# Side-chain swaps in a minibinder against GDP-D-glucose phosphorylase 1

The target was GDP-D-glucose phosphorylase 1 from Cicadellidae, or possibly one domain of it.

Target sequence: MTSIYEYSEADFVYITQWNSDEMTHFDELVKNKWHTMHEEGGYFRYRLKMDGSKVLPGKYKYLAQLNLNRALHRRKPIDMQSMQQKFDKHIFNFTKMDKREILFEILNKNRQHKGNYFAINVSPLELGHCLFLPAMYSCLPQVVTADGLLAAIELFLLTKSPAVRMGFNGLCAHASINHLHFHFFHLQQQMLLETVEVEHLAGPCYMLLSFPSQGFVFQLSIHTDIQEFVGNVFKLVSFLQDNEKPHNIFITRGSSFQEKSPNSVRDHVRVYIWARKPACEAKEDAMFYPALCEMFGQLLFRKREDYETVTEEVIANIMTDLTKEPFQSVVDQVRRMFQNS

Starting binder: SVEEVIERFARGLLEIKSEAIRRYGGKLSEEEKAEALEEFFEKNPDVEEYFDREELKEEGSRILDFLFKHPISLRDLESLLEGFYDMQRMRRR

Predicted structure:
Amino acid sequence: MTSIYEYSEADFVYITQWNSDEMTHFDELVKNKWHTMHEEGGYFRYRLKMDGSKVLPGKYKYLAQLNLNRALHRRKPIDMQSMQQKFDKHIFNFTKMDKREILFEILNKNRQHKGNYFAINVSPLELGHCLFLPAMYSCLPQVVTADGLLAAIELFLLTKSPAVRMGFNGLCAHASINHLHFHFFHLQQQMLLETVEVEHLAGPCYMLLSFPSQGFVFQLSIHTDIQEFVGNVFKLVSFLQDNEKPHNIFITRGSSFQEKSPNSVRDHVRVYIWARKPACEAKEDAMFYPALCEMFGQLLFRKREDYETVTEEVIANIMTDLTKEPFQSVVDQVRRMFQNS
Amino acid sequence: SVEEVIERFARGLLEIKSEAIRRYGGKLSEEEKAEALEEFFEKNPDVEEYFDREELKEEGSRILDFLFKHPISLRDLESLLEGFYDMQRMRRR
Repeated sequence: MTSIYEYSEADFVYITQWNSDEMTHFDELVKNKWHTMHEEGGYFRYRLKMDGSKVLPGKYKYLAQLNLNRALHRRKPIDMQSMQQKFDKHIFNFTKMDKREILFEILNKNRQHKGNYFAINVSPLELGHCLFLPAMYSCLPQVVTADGLLAAIELFLLTKSPAVRMGFNGLCAHASINHLHFHFFHLQQQMLLETVEVEHLAGPCYMLLSFPSQGFVFQLSIHTDIQEFVGNVFKLVSFLQDNEKPHNIFITRGSSFQEKSPNSVRDHVRVYIWARKPACEAKEDAMFYPALCEMFGQLLFRKREDYETVTEEVIANIMTDLTKEPFQSVVDQVRRMFQNS
Repeated sequence: SVEEVIERFARGLLEIKSEAIRRYGGKLSEEEKAEALEEFFEKNPDVEEYFDREELKEEGSRILDFLFKHPISLRDLESLLEGFYDMQRMRRR
């Protein structure tokens, strides 16, 4: 019934180039399947149409976008009561979705079958927006697991597209569904955070301090292998979860931490992690819901008036208020966590 | 033309909101929304040449709920309805 996409480490792409239009087999398959479902119709909640997009003047290069159809039609979020909220089989979860929304099951040839699925997002940000659903039938809450994170990173390594990003919204960090999932989407714009300098904290852990959303950053290529990289990222993420610190995760490619080249064409895998203040429900009067995209500098507006009038200063104040204290509350513990790495 | 029908429906939605403000203080019950939308369709039967009546009624109700929370210009309403028309047409292919 559901087709299987099998991969191995031989399929991994570690380094990409922003201006390359090369595609892997995985890239081609996802594009073709997604477009076929889009042309068949009946699966998506709205016609994907960007109503506005601009880079705000200033030093942070915030990308503001307006999508009124998405604001009107997106799935109503499920209320989140705490970071310890358990999976509830009686409310919407991905085991209840139309199975035709699943593009394929994803299987690492060299690992035991885990039931990992790759599906369209019926409320897409852009053409090709998908969800990665690790161990979907194990019905895990929206809490990162070591196996789920490893599978997500391996999935990200299957693409050559520099536009592809992945991310995760935790409980009380604007996750809308309490069932383990990662976003997989395309952003046809290089973002400031992919090239901005980061500051070393300890071992493999770096800090993003020159942006209003202050957080932690890891780079795959400075690790021995994928398992070490995922282990270090998970060590931080599990610490945040265990200490009830809401968080968002962003996976992309960007300039190497260790190379200073103004014209570098080599983009390395980076993972960003932000601790932030809790947000257990969407507020009707908010300009945007600060989640993984907003932490990274892509602002998804719901109202034209906000989109047209907002300034960098307003956004920077919001993001600073959201992240500065949570970041400071954990930074010394995170430093100790990695001092002997 | 579909463009004329879309504009007329968008104007109709704005008029329904304006009337709700005058008569009900800016809110409509589900019954009041349904009645207002049915009145629009009675006065504009050509709309059904381009849209499925029940699907457009559901979309109109959803847009009205959004309008009471978020001001939307005529231009943006037309854009939303153009997107809705495109989605209906894709399903019928």

None of these binders was made or assayed; all structures and binding effects are computed predictions.

## F66M

The F66M swap, in binder helix 4, was predicted to diminish binding sharply. Phe66 had rested against target Ala71 and Leu72, whereas the methionine design had no reliable bound arrangement. A flexible chain probably covered this nonpolar patch less well than a broad, rigid ring.

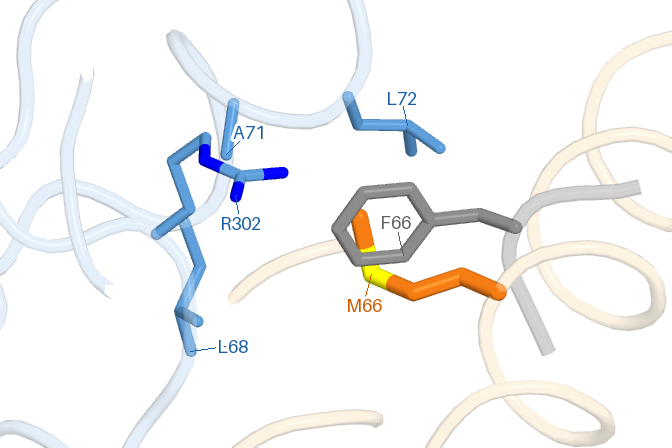
F66M beside target Leu68, Ala71, Leu72 and Arg302, with the old side chain gray, the new one orange and target residues blue. Throughout, dashed lines are the polar contacts of just the one model drawn; the discussion ignores those that don't recur across predictions.

## S61N

Also in helix 4, S61N was predicted to be neutral and was not kept. Neither serine nor asparagine made a consistent contact with the target, which likely explained the indifference.

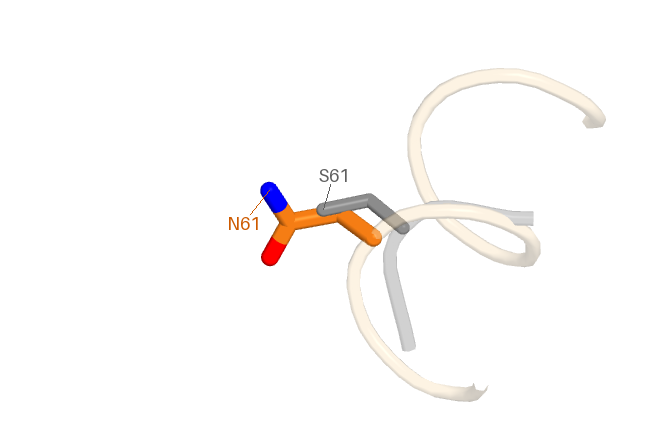
S61N, with no target residue near enough to be drawn.

## G83W

Predicted affinity decreased steeply with G83W, in binder helix 5. Gly83 had only grazed target Arg47, and with tryptophan the binder could not be placed with confidence. The bulky indole may have needed more room than the site offered.

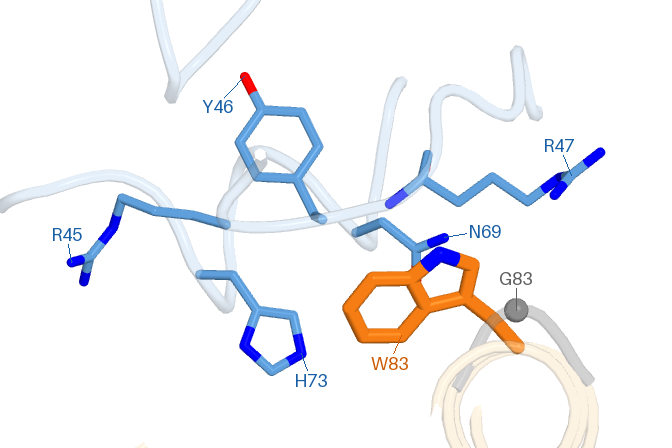
G83W with target Arg45, Tyr46, Arg47, Asn69 and His73.

## M87S

The M87S design, altered one turn farther along helix 5, was predicted to bind far worse. Met87 had nestled against target Phe44, Tyr46 and Arg47; serine gave no dependable complex. A short, polar side chain presumably could not replace methionine's long nonpolar reach toward these residues.

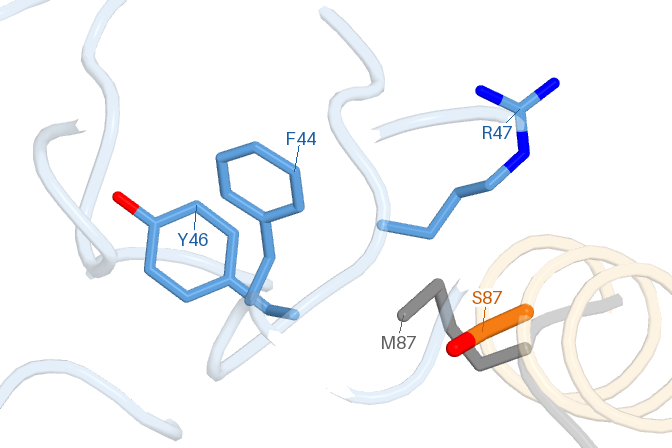
M87S with target Phe44, Tyr46 and Arg47.

## H70E

In the loop between binder helices 4 and 5, H70E was predicted to be deleterious. His70 had leaned on target Lys303, and the glutamate design's position on the target was uncertain. Although a carboxylate can pair with lysine, repulsion from nearby target Glu284 may have outweighed any attraction.

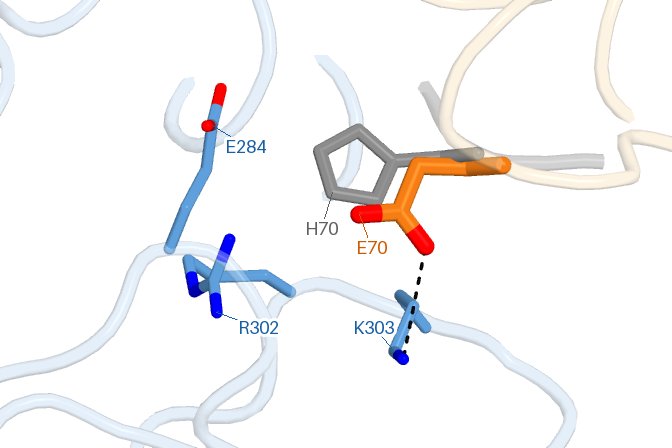
H70E with target Glu284, Arg302 and Lys303.

## G83P

G83P was predicted to diminish binding, so the starting design remained the baseline. Glycine's faint contact with target Arg47 gave way to a poorly defined complex. Proline lacks the backbone hydrogen that a helix needs for its hydrogen bonds, and it may have distorted helix 5.

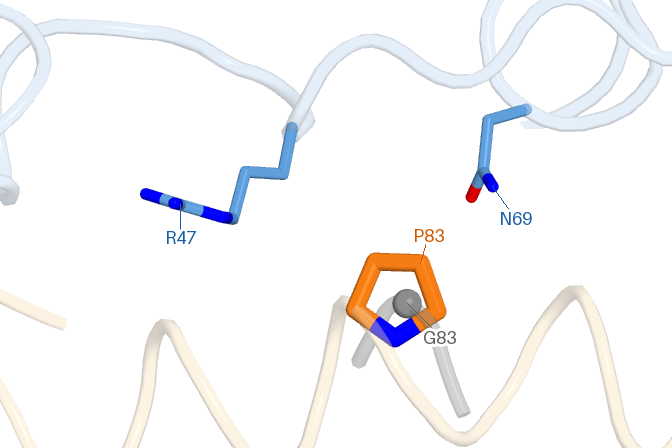
G83P with target Arg47 and Asn69.

## G83N

With G83N, predicted affinity increased greatly, and this design became the baseline. Where glycine had scarcely reached target Arg47, Asn83 formed a hydrogen bond to that residue's backbone and fitted against both Arg47 and Asn69 of the target. Elsewhere, binder Glu59 lost its packing against target His73.

The site apparently suited a compact polar side chain. Asparagine could reach a hydrogen-bonding partner without tryptophan's bulk or proline's strain on the helix.

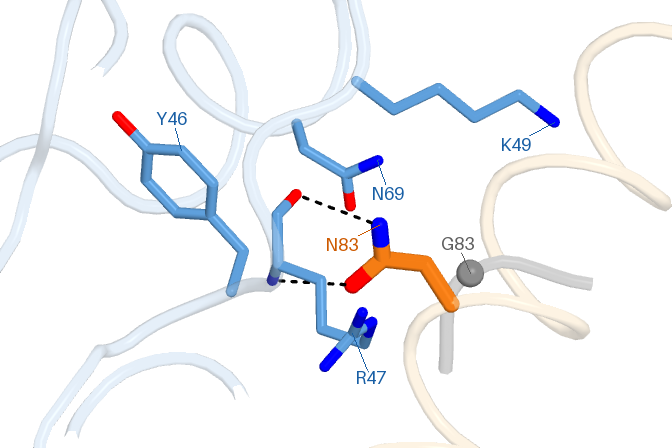
G83N with target Tyr46, Arg47, Lys49 and Asn69.

## R62Y

Added to the G83N baseline, the helix 4 swap R62Y was predicted to be strongly deleterious. Arg62 had lain along target Leu72 and His73, but no trustworthy placement emerged with tyrosine. Arginine's flexible stem can follow a surface in a way that the stiff ring perhaps could not.

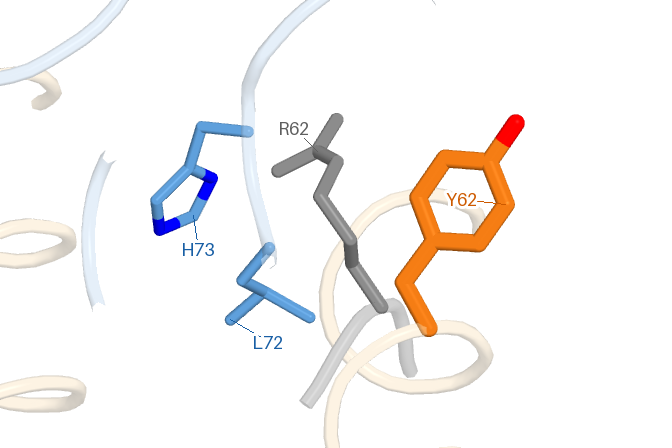
R62Y with target Leu72 and His73.

## R91Y

The design carrying R91Y, near the end of helix 5, was predicted to bind worse than the baseline. Both arginine and tyrosine sat against target Gly42, so that contact did not explain the decrease.

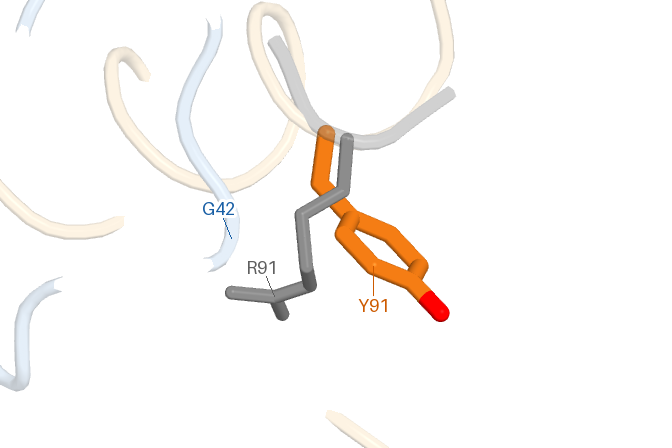
R91Y with target Gly42.

## D76Q

A large decrease in predicted affinity followed D76Q, in helix 5. Asp76 had touched target Leu68 and formed a salt bridge with target Arg304, despite lying near the like charge of target Asp51. The neutral, longer glutamine left the binding mode unresolved, suggesting that the salt bridge and close fit were worth more than relief from that repulsion.

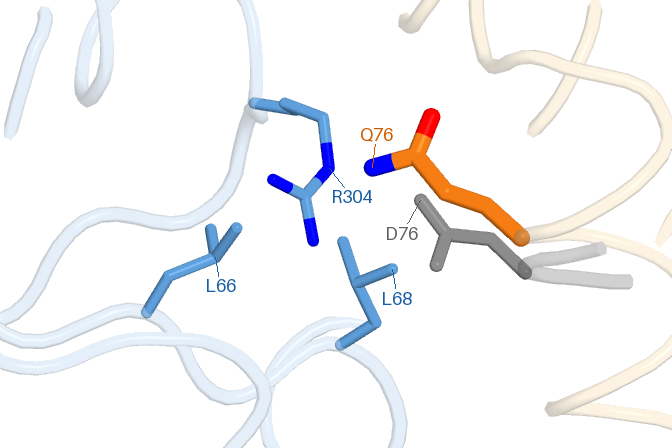
D76Q with target Leu66, Leu68 and Arg304.

## D86S

D86S, also in helix 5, left predicted affinity about the same and was not carried forward. Aspartate and serine each only brushed target Arg47, so there was probably little to lose locally. A salt bridge between binder Lys69 and target Glu284 also disappeared, at no evident cost.

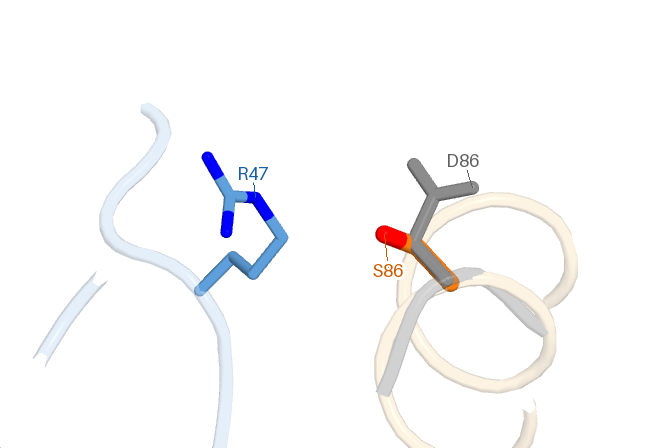
D86S with target Arg47.

## L80Y

L80Y was predicted to diminish binding severely. From helix 5, Leu80 had fitted against target Leu68, Asn69 and Leu72, while the tyrosine design yielded no convincing complex. The larger ring and its polar hydroxyl were probably hard to accommodate in this leucine-lined site.

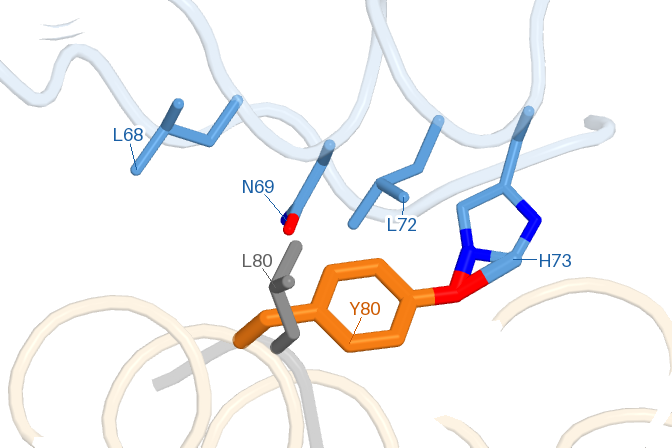
L80Y with target Leu68, Asn69, Leu72 and His73.

## K69Y

At the end of helix 4, K69Y was predicted to boost binding, and it joined G83N in the baseline. Lys69 had both packed against target Glu284 and formed a salt bridge with it; Tyr69 kept only the packing. The ring may have offered a broader, less mobile surface. As with D86S, this particular charge pair seemed dispensable.

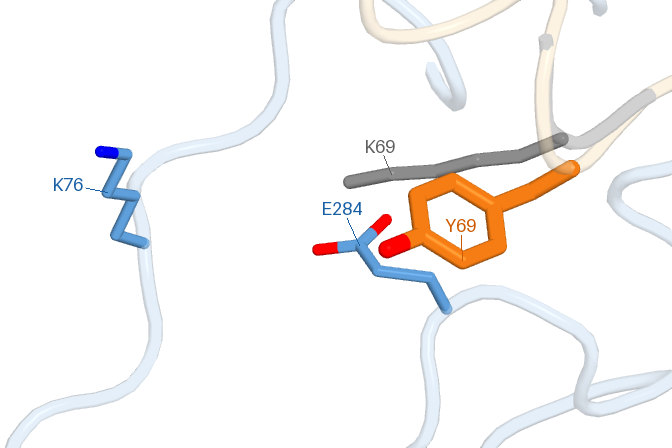
K69Y with target Lys76 and Glu284.

## H70N

The loop swap H70N was predicted to be beneficial and was retained. In the baseline, His70 had contacted target Arg302 and Lys303, whereas Asn70 met only Lys303. Meanwhile, binder Asp86 gained packing against target Arg47.

A small, neutral amide may have let the binder settle more favorably, without the charge that glutamate had introduced. That comparison was imperfect, however, because H70E had been tried on the starting design.

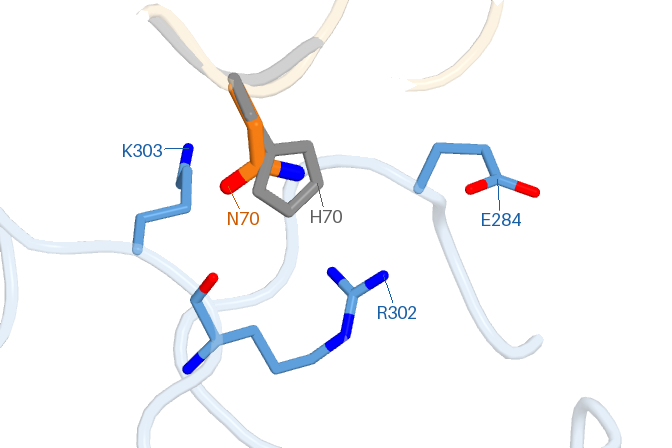
H70N with target Glu284, Arg302 and Lys303.

## G83N, K69Y and H70N together

The best design combined G83N, K69Y and H70N. It was predicted to bind far better than the starting binder, and its interface was modelled with confidence.

Final binder: SVEEVIERFARGLLEIKSEAIRRYGGKLSEEEKAEALEEFFEKNPDVEEYFDREELKEEGSRILDFLFYNPISLRDLESLLENFYDMQRMRRR

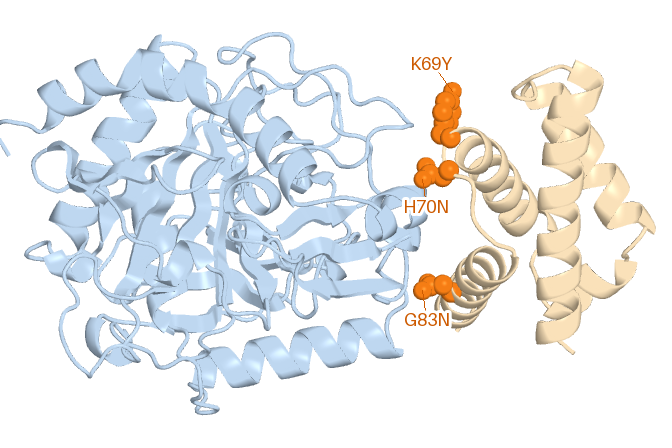
The whole final complex, with the target pale blue, the binder pale orange and the G83N, K69Y and H70N side chains as orange spheres.

## What the target wanted from a binder

The predictions favored a nonpolar core, with binder Phe66 and Leu80 gathered around target Leu72, the flexible binder Arg62 alongside, and binder Met87 reaching target Phe44 and Tyr46. They also favored specific polar groups on the binder: Asp76 paired with target Arg304, and the compact Asn83 bonded to the backbone of target Arg47. Binder Arg91, preferred over tyrosine, formed hydrogen bonds to the backbones of target Gly42 and Phe44 in the final model.

Near target Glu284 and Lys303, the preferred binder residues were an aromatic tyrosine at 69 and a small, neutral asparagine at 70. Binder positions 61 and 86 each tolerated the one swap tried.

On the binder, the predictions argued against tyrosine at 62, 80 or 91, tryptophan or proline at 83, and glutamate at 70. They also disfavored giving up the ring at 66, the negative charge at 76 or the long nonpolar chain at 87, though each of those lessons rested on a single swap.